# Covering an aromatic sheet: one minibinder, one mutation at a time

The surface this binder covers is a stretch of β-strands studded with tryptophans and tyrosines. Rings dominate the middle, while the loops and strand ends around them carry charge, mostly positive from lysines and arginines, with an aspartate and a glutamate among them. A good partner has to satisfy both: greasy, well-shaped contacts for the rings, and suitable polar or charged groups for the rim.

The target is a YwqK family antitoxin from a toxin-antitoxin system in Bacteroidota. Antitoxins of such systems counteract a partner toxin made by the same cell. The binder is a 92-residue minibinder. Every structure and every binding outcome here is computed from models, and none has been tested at the bench.

Target sequence: MKRALFLVSFLIIVSPSSWAQIKLLNNGIAEDLTYYENGNIMEKGYFKNGSKAGKWVEYYENQQRKSVKYYNENGEPIGKWTTWYENGQKWNSVSYENGKVEGAWTYWYKNGNKWHQLSYNNGQLQGDWAYWRKSGEKAGRGIYKVDTTKG

Starting binder sequence: MKKSYDLTITVLTREDFPEEFKKFKDFNYLLIVEISLDSEERLKFSSNLDGNSFRLIEVSSDKKKIRYVLAFKSQKDAHDAITEIFKFLDKQ

Modelled complex:
Amino acid sequence: MKRALFLVSFLIIVSPSSWAQIKLLNNGIAEDLTYYENGNIMEKGYFKNGSKAGKWVEYYENQQRKSVKYYNENGEPIGKWTTWYENGQKWNSVSYENGKVEGAWTYWYKNGNKWHQLSYNNGQLQGDWAYWRKSGEKAGRGIYKVDTTKG
Amino acid sequence: MKKSYDLTITVLTREDFPEEFKKFKDFNYLLIVEISLDSEERLKFSSNLDGNSFRLIEVSSDKKKIRYVLAFKSQKDAHDAITEIFKFLDKQ
Repeated sequence: MKRALFLVSFLIIVSPSSWAQIKLLNNGIAEDLTYYENGNIMEKGYFKNGSKAGKWVEYYENQQRKSVKYYNENGEPIGKWTTWYENGQKWNSVSYENGKVEGAWTYWYKNGNKWHQLSYNNGQLQGDWAYWRKSGEKAGRGIYKVDTTKG
Repeated sequence: MKKSYDLTITVLTREDFPEEFKKFKDFNYLLIVEISLDSEERLKFSSNLDGNSFRLIEVSSDKKKIRYVLAFKSQKDAHDAITEIFKFLDKQ
């Protein structure tokens, strides 16, 4: 019976309080499921040819989403990556284009108000920054002084 | 009104390093942070940055502002240091 388990999937102890099920699929695709000790899903995603691919989701033990990340078939970051606090409010969010951070990397307080925001262009810190107090009041803004000449 | 800061953050890559800092060959990024901190805040600021993945290579000040030059090997460490600066400001 144990030989049949190795044809489709196998279990790996990842740490003292977690374990993983790696399900080998045809055509170089593998499904990754990582679990908490209590059996709840900790992480779900896919590998293609050994690299992360597609949508990857992490969960807190209470099953709220912790992060959602996207990868292209070459394992490069794409799309909008979002991380949340355990209370379901956003913690930070960033977008990737062609494997590089592009646009705003935004952070929030646990109460849902914005905390700070950094700007990227073609993977480089460049452009505006902003900072808010927990009350929601914008408390600062500026421009990275060399962003217009960064090379 | 809540406390406000006169803050400037400059991010430099190695090709834009001032000549006096080009000798720090293991670092690829500088943060130049100029901020209006009082004496007590300056002490706390230095302590708050302790243990980050950076090298403090210059501290200078005048009557209004203090200037820190921080050197980093990676942009991720520089990004995280900026986040810690805002975390510090939120506590004041």

Two parts of the binder do most of the touching. Strand 1, with the loop leading into it, runs past W129, Y144 and K145 of the target. Helix 2, near the binder's C-terminus, lays H79, T83, F86 and D90 over the aromatic strands. Each variant below is compared with the parent sequence, meaning the best design so far, and a mutation is kept only if its variant is predicted to bind better.

## D90S

D90S against the target: unfavorable, by prediction. D90 sits near the end of helix 2. In the parent sequence its side chain hydrogen-bonds to the target's Y109 and rests against that ring, while its backbone hydrogen-bonds to Y131. With serine, the model no longer places the residue confidently, so there are no new contacts to compare. A likely reason is that serine, smaller and uncharged, is a weaker partner for the tyrosine hydroxyl than aspartate is. D90 stays.

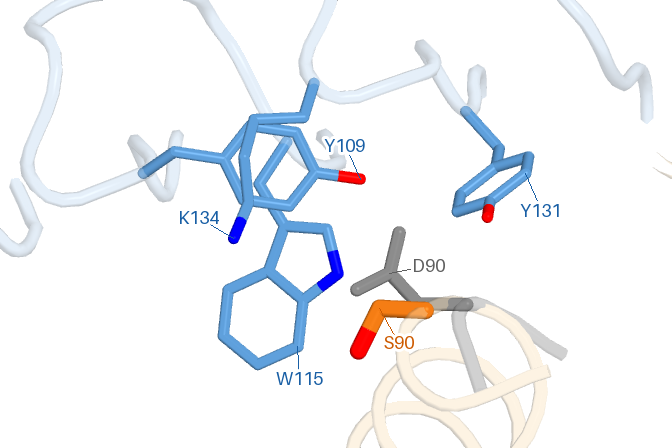
Close-up of the binder's D90S mutation, old side chain in gray and new one in orange, with target residues Y109, W115, Y131 and K134 in blue. The close-ups each come from a single predicted structure, whose polar contacts are dashed; the text follows the consensus of the predictions, so the two can differ.

## S4E

S4E is expected to leave binding as is. Position 4 lies in the loop before strand 1, and neither the original serine nor the new glutamate keeps a steady contact with the target. The glutamate brings a negative charge to a neighborhood that includes the target's R133, but in this model it does not settle against anything. A charge that finds no partner probably has little to offer, which would fit the flat result. The parent sequence keeps S4.

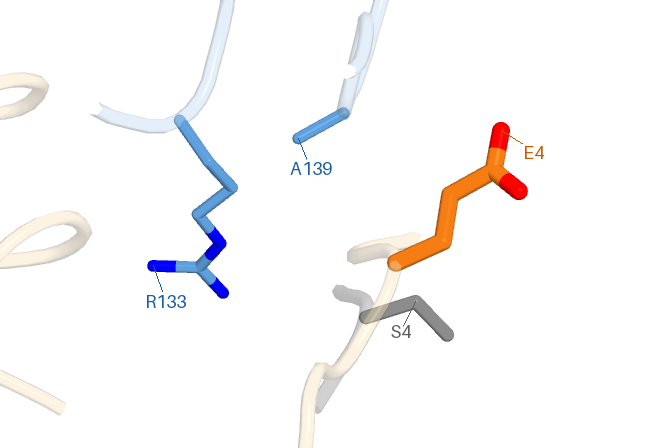
Close-up of the binder's S4E mutation, with target residues R133 and A139.

## E15F

E15F yields a binder predicted to grip the target just as firmly as the parent sequence does. E15 is in the loop that follows strand 1, and it has no steady contact with the target. Phenylalanine is large and hydrophobic, the sort of side chain that can add a lot when it lands on a greasy surface, but here it meets no such surface. With no contact before or after, an unchanged prediction is unsurprising. E15 remains.

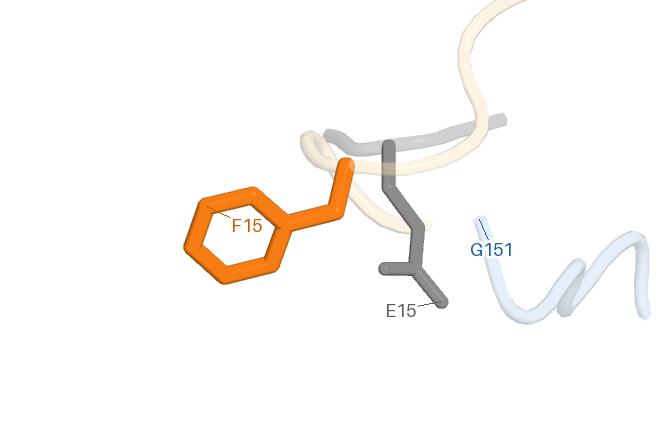
Close-up of the binder's E15F mutation, with target residue G151.

## T13R

T13R, the model's call: better. Position 13 is toward the end of strand 1, where threonine only grazes the target's Q124. Arginine lies against Q124 properly. The simplest inference is reach: threonine is short, whereas arginine is long and can cover more of a polar neighbor. The gain is a plain one, and R13 is carried forward into the new parent sequence.

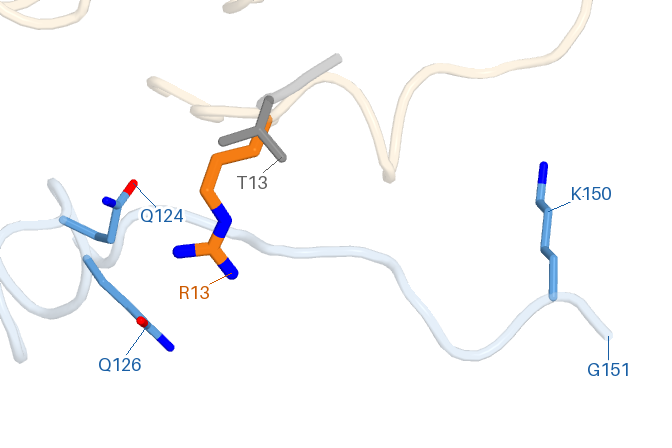
Close-up of the binder's T13R mutation, with target residues Q124, Q126, K150 and G151.

## K2M

Predicted status of K2M: affinity retained from the parent sequence. K2 is in the loop at the binder's N-terminus, and in the current parent it makes only slight contact with the target's S135. Methionine instead nestles against R133. That looks like a gain in contact, and it also removes a positive charge from a positively charged neighborhood, yet the prediction does not move. Perhaps a flexible, nonpolar side chain against a charged one is worth little. K2 stays.

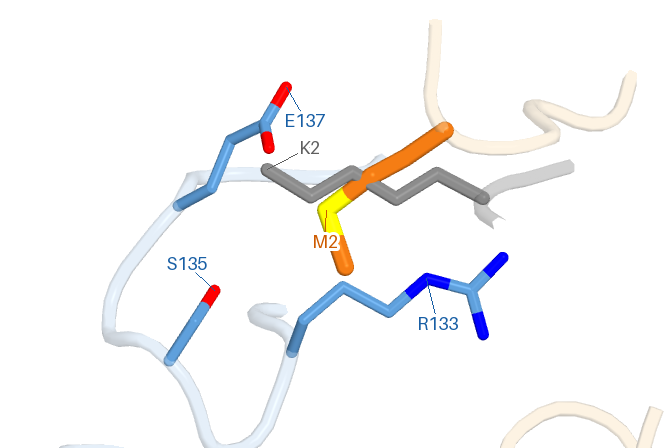
Close-up of the binder's K2M mutation, with target residues R133, S135 and E137.

## S4E + I9F + V11I

S4E + I9F + V11I against the target: favorable, again by prediction. This variant changes the loop before strand 1 and two positions within the strand.

E4 now rests on the target's A139 and forms a salt bridge with R141, where S4 had no steady contact. At position 9, isoleucine touched only Y144; phenylalanine touches both W129 and Y144, and the backbone there pairs with the backbone of K145. At position 11, valine touched Y144, while isoleucine reaches L125 as well and also gains a backbone pairing with K145. Elsewhere, the binder's T8 comes to rest on K145, and Q75 picks up a hydrogen bond to Q124.

The chemistry is easy to like: opposite charges meet at R141, and a ring joins other rings at W129 and Y144. But the three mutations arrived together, so the improvement can't be assigned to any one of them. S4E had no predicted effect alone, though that was in an earlier parent, before R13. All three mutations join the parent sequence.

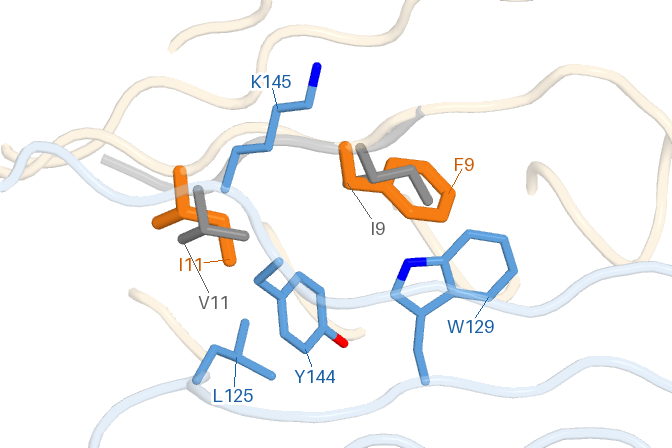
Close-up of the binder's I9F and V11I mutations, with target residues L125, W129, Y144 and K145.

## D16N

D16N is expected to improve binding. Position 16 is in the loop after strand 1, right beside the target's D147. In the parent sequence this puts two negative charges next to each other. Asparagine is nearly the same size but neutral, and it forms a hydrogen bond to D147 while still resting against it.

The neighbors change too. R13 now touches D147 and hydrogen-bonds to it through its backbone, and the backbone of I11 pairs with that of D147. Relief of the repulsion between like charges is the likeliest explanation, and it may be what lets this end of the strand settle closer. N16 becomes part of the parent sequence.

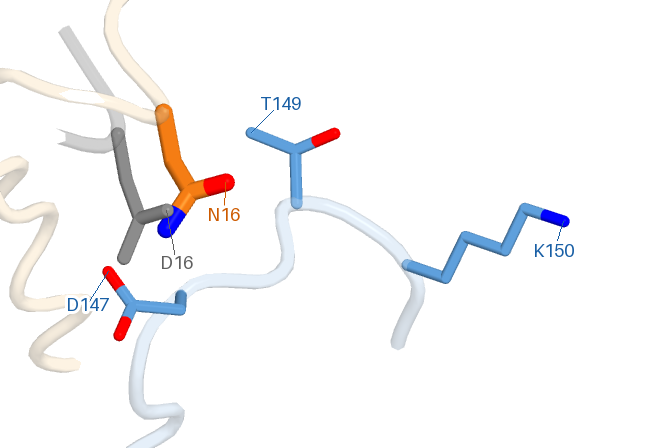
Close-up of the binder's D16N mutation, with target residues D147, T149 and K150.

## Q75Y

Q75Y yields a binder predicted to grip the target less firmly than the parent sequence. Q75 sits at the start of the binding face of helix 2. Its side chain hydrogen-bonds to the target's Q124 and to the backbone of L125. Tyrosine still lies over both residues, but neither hydrogen bond remains. The inference is that, at this spot, a ring's extra bulk does not repay the loss of glutamine's polar contacts. Q75 is retained.

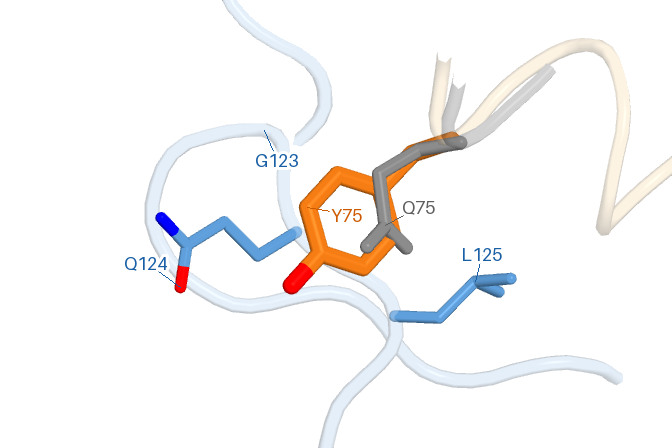
Close-up of the binder's Q75Y mutation, with target residues G123, Q124 and L125.

## L7I + T10S + Q75Y

L7I + T10S + Q75Y, the model's call: much worse. Two strand 1 mutations join the tyrosine just seen. I7 still covers the target's W129, as L7 did. S10 makes only light contact with K145, where T10 rested on it more fully. Y75 again loses the hydrogen bonds to Q124 and L125. Away from the mutated positions, the binder's Y5 loses its contact with Y131, while the backbone of L89 gains a hydrogen bond to R133.

Q75Y was already unfavorable alone, so it probably contributes, but the predicted drop here is larger. The contacts don't show how much L7I or T10S adds to it. None of the three is kept.

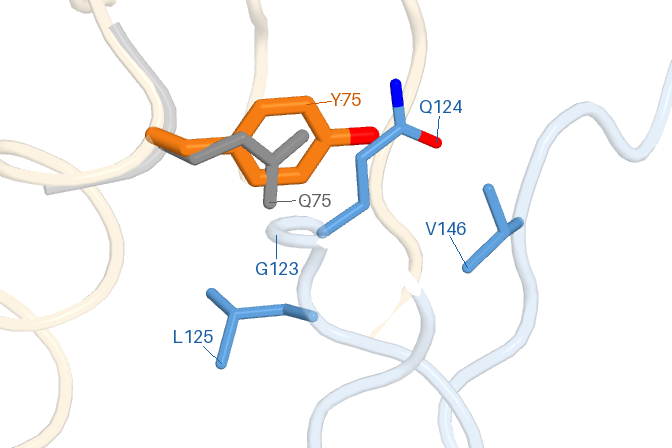
Close-up of the binder's Q75Y mutation in the L7I + T10S + Q75Y variant, with target residues G123, Q124, L125 and V146.

## I82M

Predicted status of I82M: affinity strongly diminished versus the parent sequence. I82 is in the middle of helix 2, resting on the target's L118. Methionine touches more of the target, adding L125 and Y144 to L118, so the local contacts alone would suggest the opposite result. What does disappear is farther off: R13 no longer touches D147 or hydrogen-bonds to it through its backbone. One possible reading is that the longer side chain shifts the binder enough to cost it that contact, though this hardly accounts for the whole drop. I82 stays.

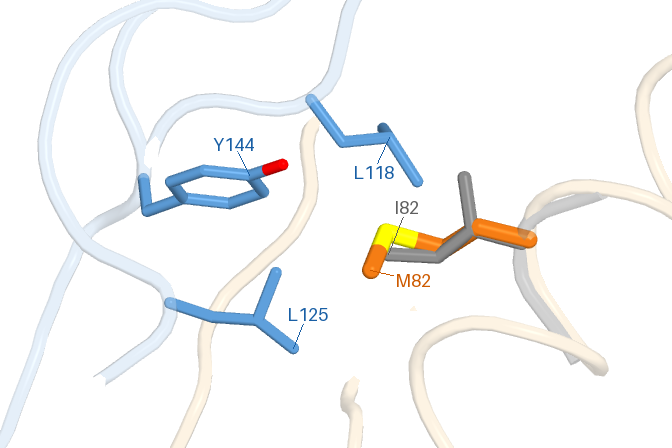
Close-up of the binder's I82M mutation, with target residues L118, L125 and Y144.

## Y5F

Y5F against the target: no predicted effect. Y5 is in the loop just before strand 1. It rests on the target's Y131 and A139, and its backbone pairs with that of A139. Phenylalanine keeps every one of these contacts. The only thing removed is a hydroxyl that was making no hydrogen bond to the target, so it seems to be the ring that matters here. The parent sequence keeps Y5.

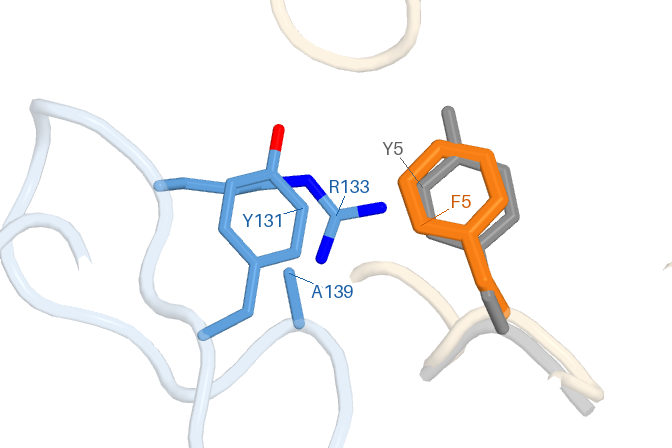
Close-up of the binder's Y5F mutation, with target residues Y131, R133 and A139.

## E4N + F86I + D90W

E4N + F86I + D90W is expected to weaken binding severely. All three positions are busy in the parent sequence. E4 touches K138 and A139 and holds its salt bridge with R141. F86, on helix 2, lies among the target's W115, H116, W129 and Y131. D90 now hydrogen-bonds to Y109, W115 and Y131.

The model can't settle on a reliable arrangement for this variant, so its contacts can't be listed. Each swap gives something up: asparagine lacks glutamate's charge, isoleucine lacks a ring, and tryptophan lacks aspartate's acid group. Which loss counts most can't be told from a combined variant. The parent sequence is unchanged.

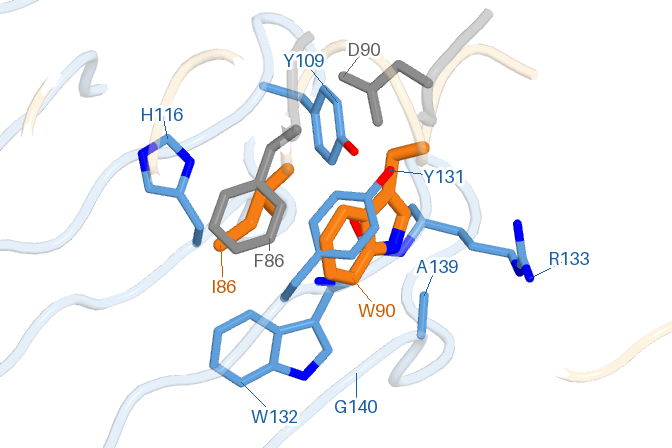
Close-up of the binder's F86I and D90W mutations, laid onto the parent's pose, with target residues Y109, H116, Y131, W132, R133, A139 and G140.

## E4W + I32N + F86N

E4W + I32N + F86N yields a binder predicted to grip the target far less firmly than the parent sequence. The mutations fall in the loop before strand 1, in strand 2 and in helix 2. Again the model offers no dependable placement to inspect. E4W gives up the charge that pairs with R141, and F86N puts a small polar group where a ring sat among aromatic residues. I32 has no steady contact with the target, so any harm from I32N would more likely come through the binder's own fold. The three effects can't be separated, and none of the mutations is kept.

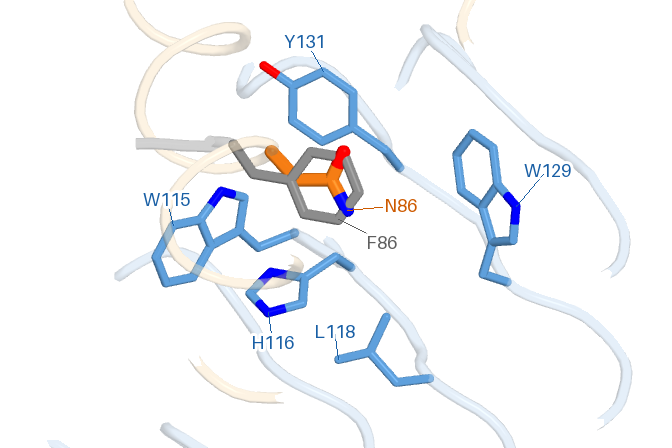
Close-up of the binder's F86N mutation, laid onto the parent's pose, with target residues W115, H116, L118, W129 and Y131.

## Y68F

Y68F, the model's call: no difference. Y68 is in strand 4, away from the interface, and neither tyrosine nor phenylalanine has a steady contact with the target. Losing one hydroxyl at a site that doesn't touch the partner would be expected to matter little. Y68 stays.

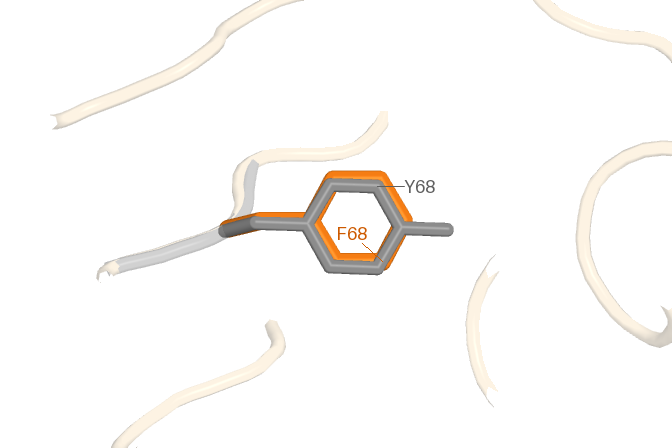
Close-up of the binder's Y68F mutation, where no target residue is close enough to be drawn.

## T10S

Predicted status of T10S: affinity retained from the parent sequence. T10 is in strand 1 and rests on the target's K145. Serine, one methyl group smaller, makes only light contact with K145 and T148. That methyl seems to contribute little. The result also makes T10S a less likely culprit in the earlier triple variant, though it doesn't rule out an effect in combination. T10 remains.

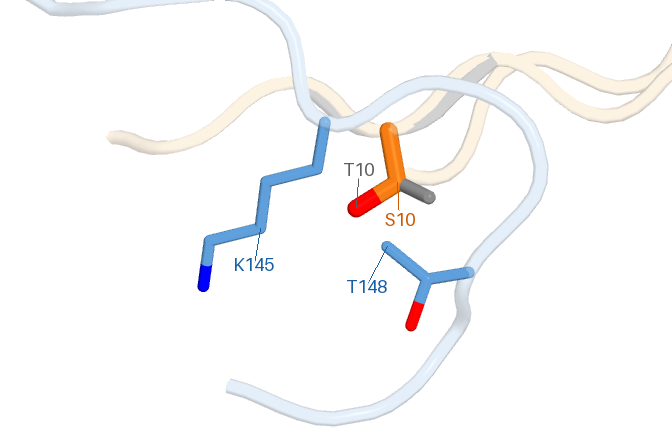
Close-up of the binder's T10S mutation, with target residues K145 and T148.

## F86Y

F86Y against the target: strongly unfavorable, by prediction. This time position 86 changes alone. Phenylalanine sits among W115, H116, W129 and Y131 of the target; tyrosine keeps the ring and adds a hydroxyl. The model then loses confidence in how the variant docks, so the new contacts are unknown. The probable problem is the added polar group, which has to find room and a partner among tightly grouped rings. F86 stays.

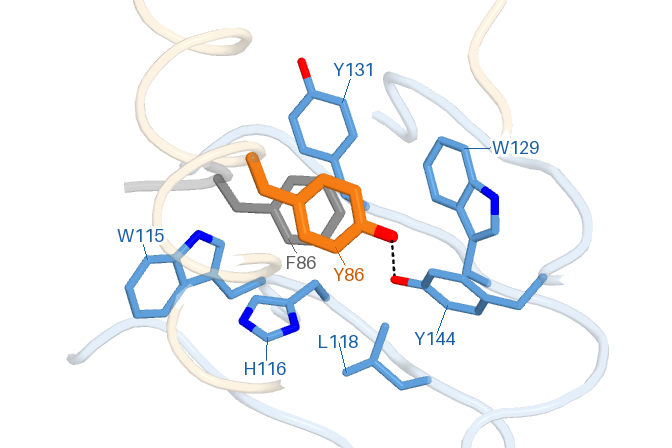
Close-up of the binder's F86Y mutation, with target residues W115, H116, L118, W129, Y131 and Y144.

## Y5W + I11V + Q75E

Y5W + I11V + Q75E is expected to leave binding as is. W5 keeps all of Y5's contacts with Y131 and A139. V11, smaller than isoleucine, loses L125 and the backbone pairing with D147, but keeps Y144 and the pairing with K145. E75 gives up the hydrogen bond to Q124 and keeps the one to the backbone of L125.

R13 changes allegiance. It leaves D147, including a salt bridge, and instead rests on Q124, with its side chain hydrogen-bonding to the backbone of L125. Gains and losses may roughly cancel, though a combined variant can't prove it. The parent sequence stands.

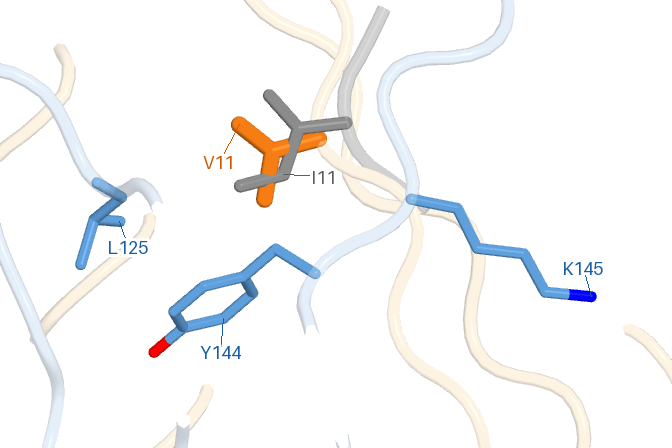
Close-up of the binder's I11V mutation, with target residues L125, Y144 and K145.

## The design that comes out ahead

The overall best is the starting binder with T13R, S4E, I9F, V11I and D16N. It is predicted to bind far better than the start, and the model is confident in its interface.

Final binder sequence: MKKEYDLTFTILRRENFPEEFKKFKDFNYLLIVEISLDSEERLKFSSNLDGNSFRLIEVSSDKKKIRYVLAFKSQKDAHDAITEIFKFLDKQ

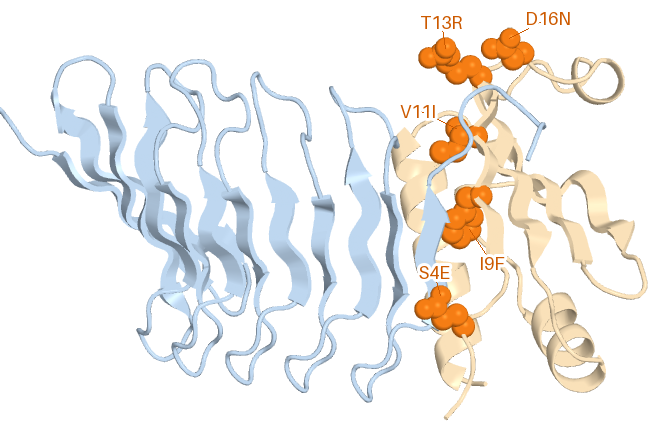
The whole final complex, with the target in pale blue, the binder in pale orange, and the side chains that differ from the start as orange spheres.

## What this target wants from a binder

The predictions favor a binder that treats the aromatic center and the charged rim differently.

At the center, position 86 wants phenylalanine. Tyrosine alone is predicted to be much worse, and isoleucine and asparagine each appeared in variants that fell just as badly, though alongside other mutations. Position 82 favors isoleucine; methionine touches more of the target and still does far worse, a reminder that more contact isn't always better binding. Position 5 wants an aromatic ring, with phenylalanine matching tyrosine and tryptophan tolerated in a combination. H79 and T83 also hydrogen-bond to the aromatic strands, but neither was varied, so their importance is only suggested by their contacts.

At the edges, polar groups need the right partner. Position 90 favors aspartate, facing tyrosine hydroxyls. Position 75 favors a side chain that can hydrogen-bond to the backbone of L125: glutamine does, glutamate does without apparent cost in a combination, and tyrosine doesn't and fares worse. Near D147, avoid a negative charge: asparagine at 16 is predicted to beat aspartate, and arginine at 13 suits the same region.

Glutamate at 4, phenylalanine at 9 and isoleucine at 11 are favored as a set. They bring a charge partner for R141 and more cover for W129, Y144 and L125, but their separate shares are unknown.

Effort is probably better spent elsewhere than at positions 2, 10, 15 and 68, where the single changes tried made no predicted difference.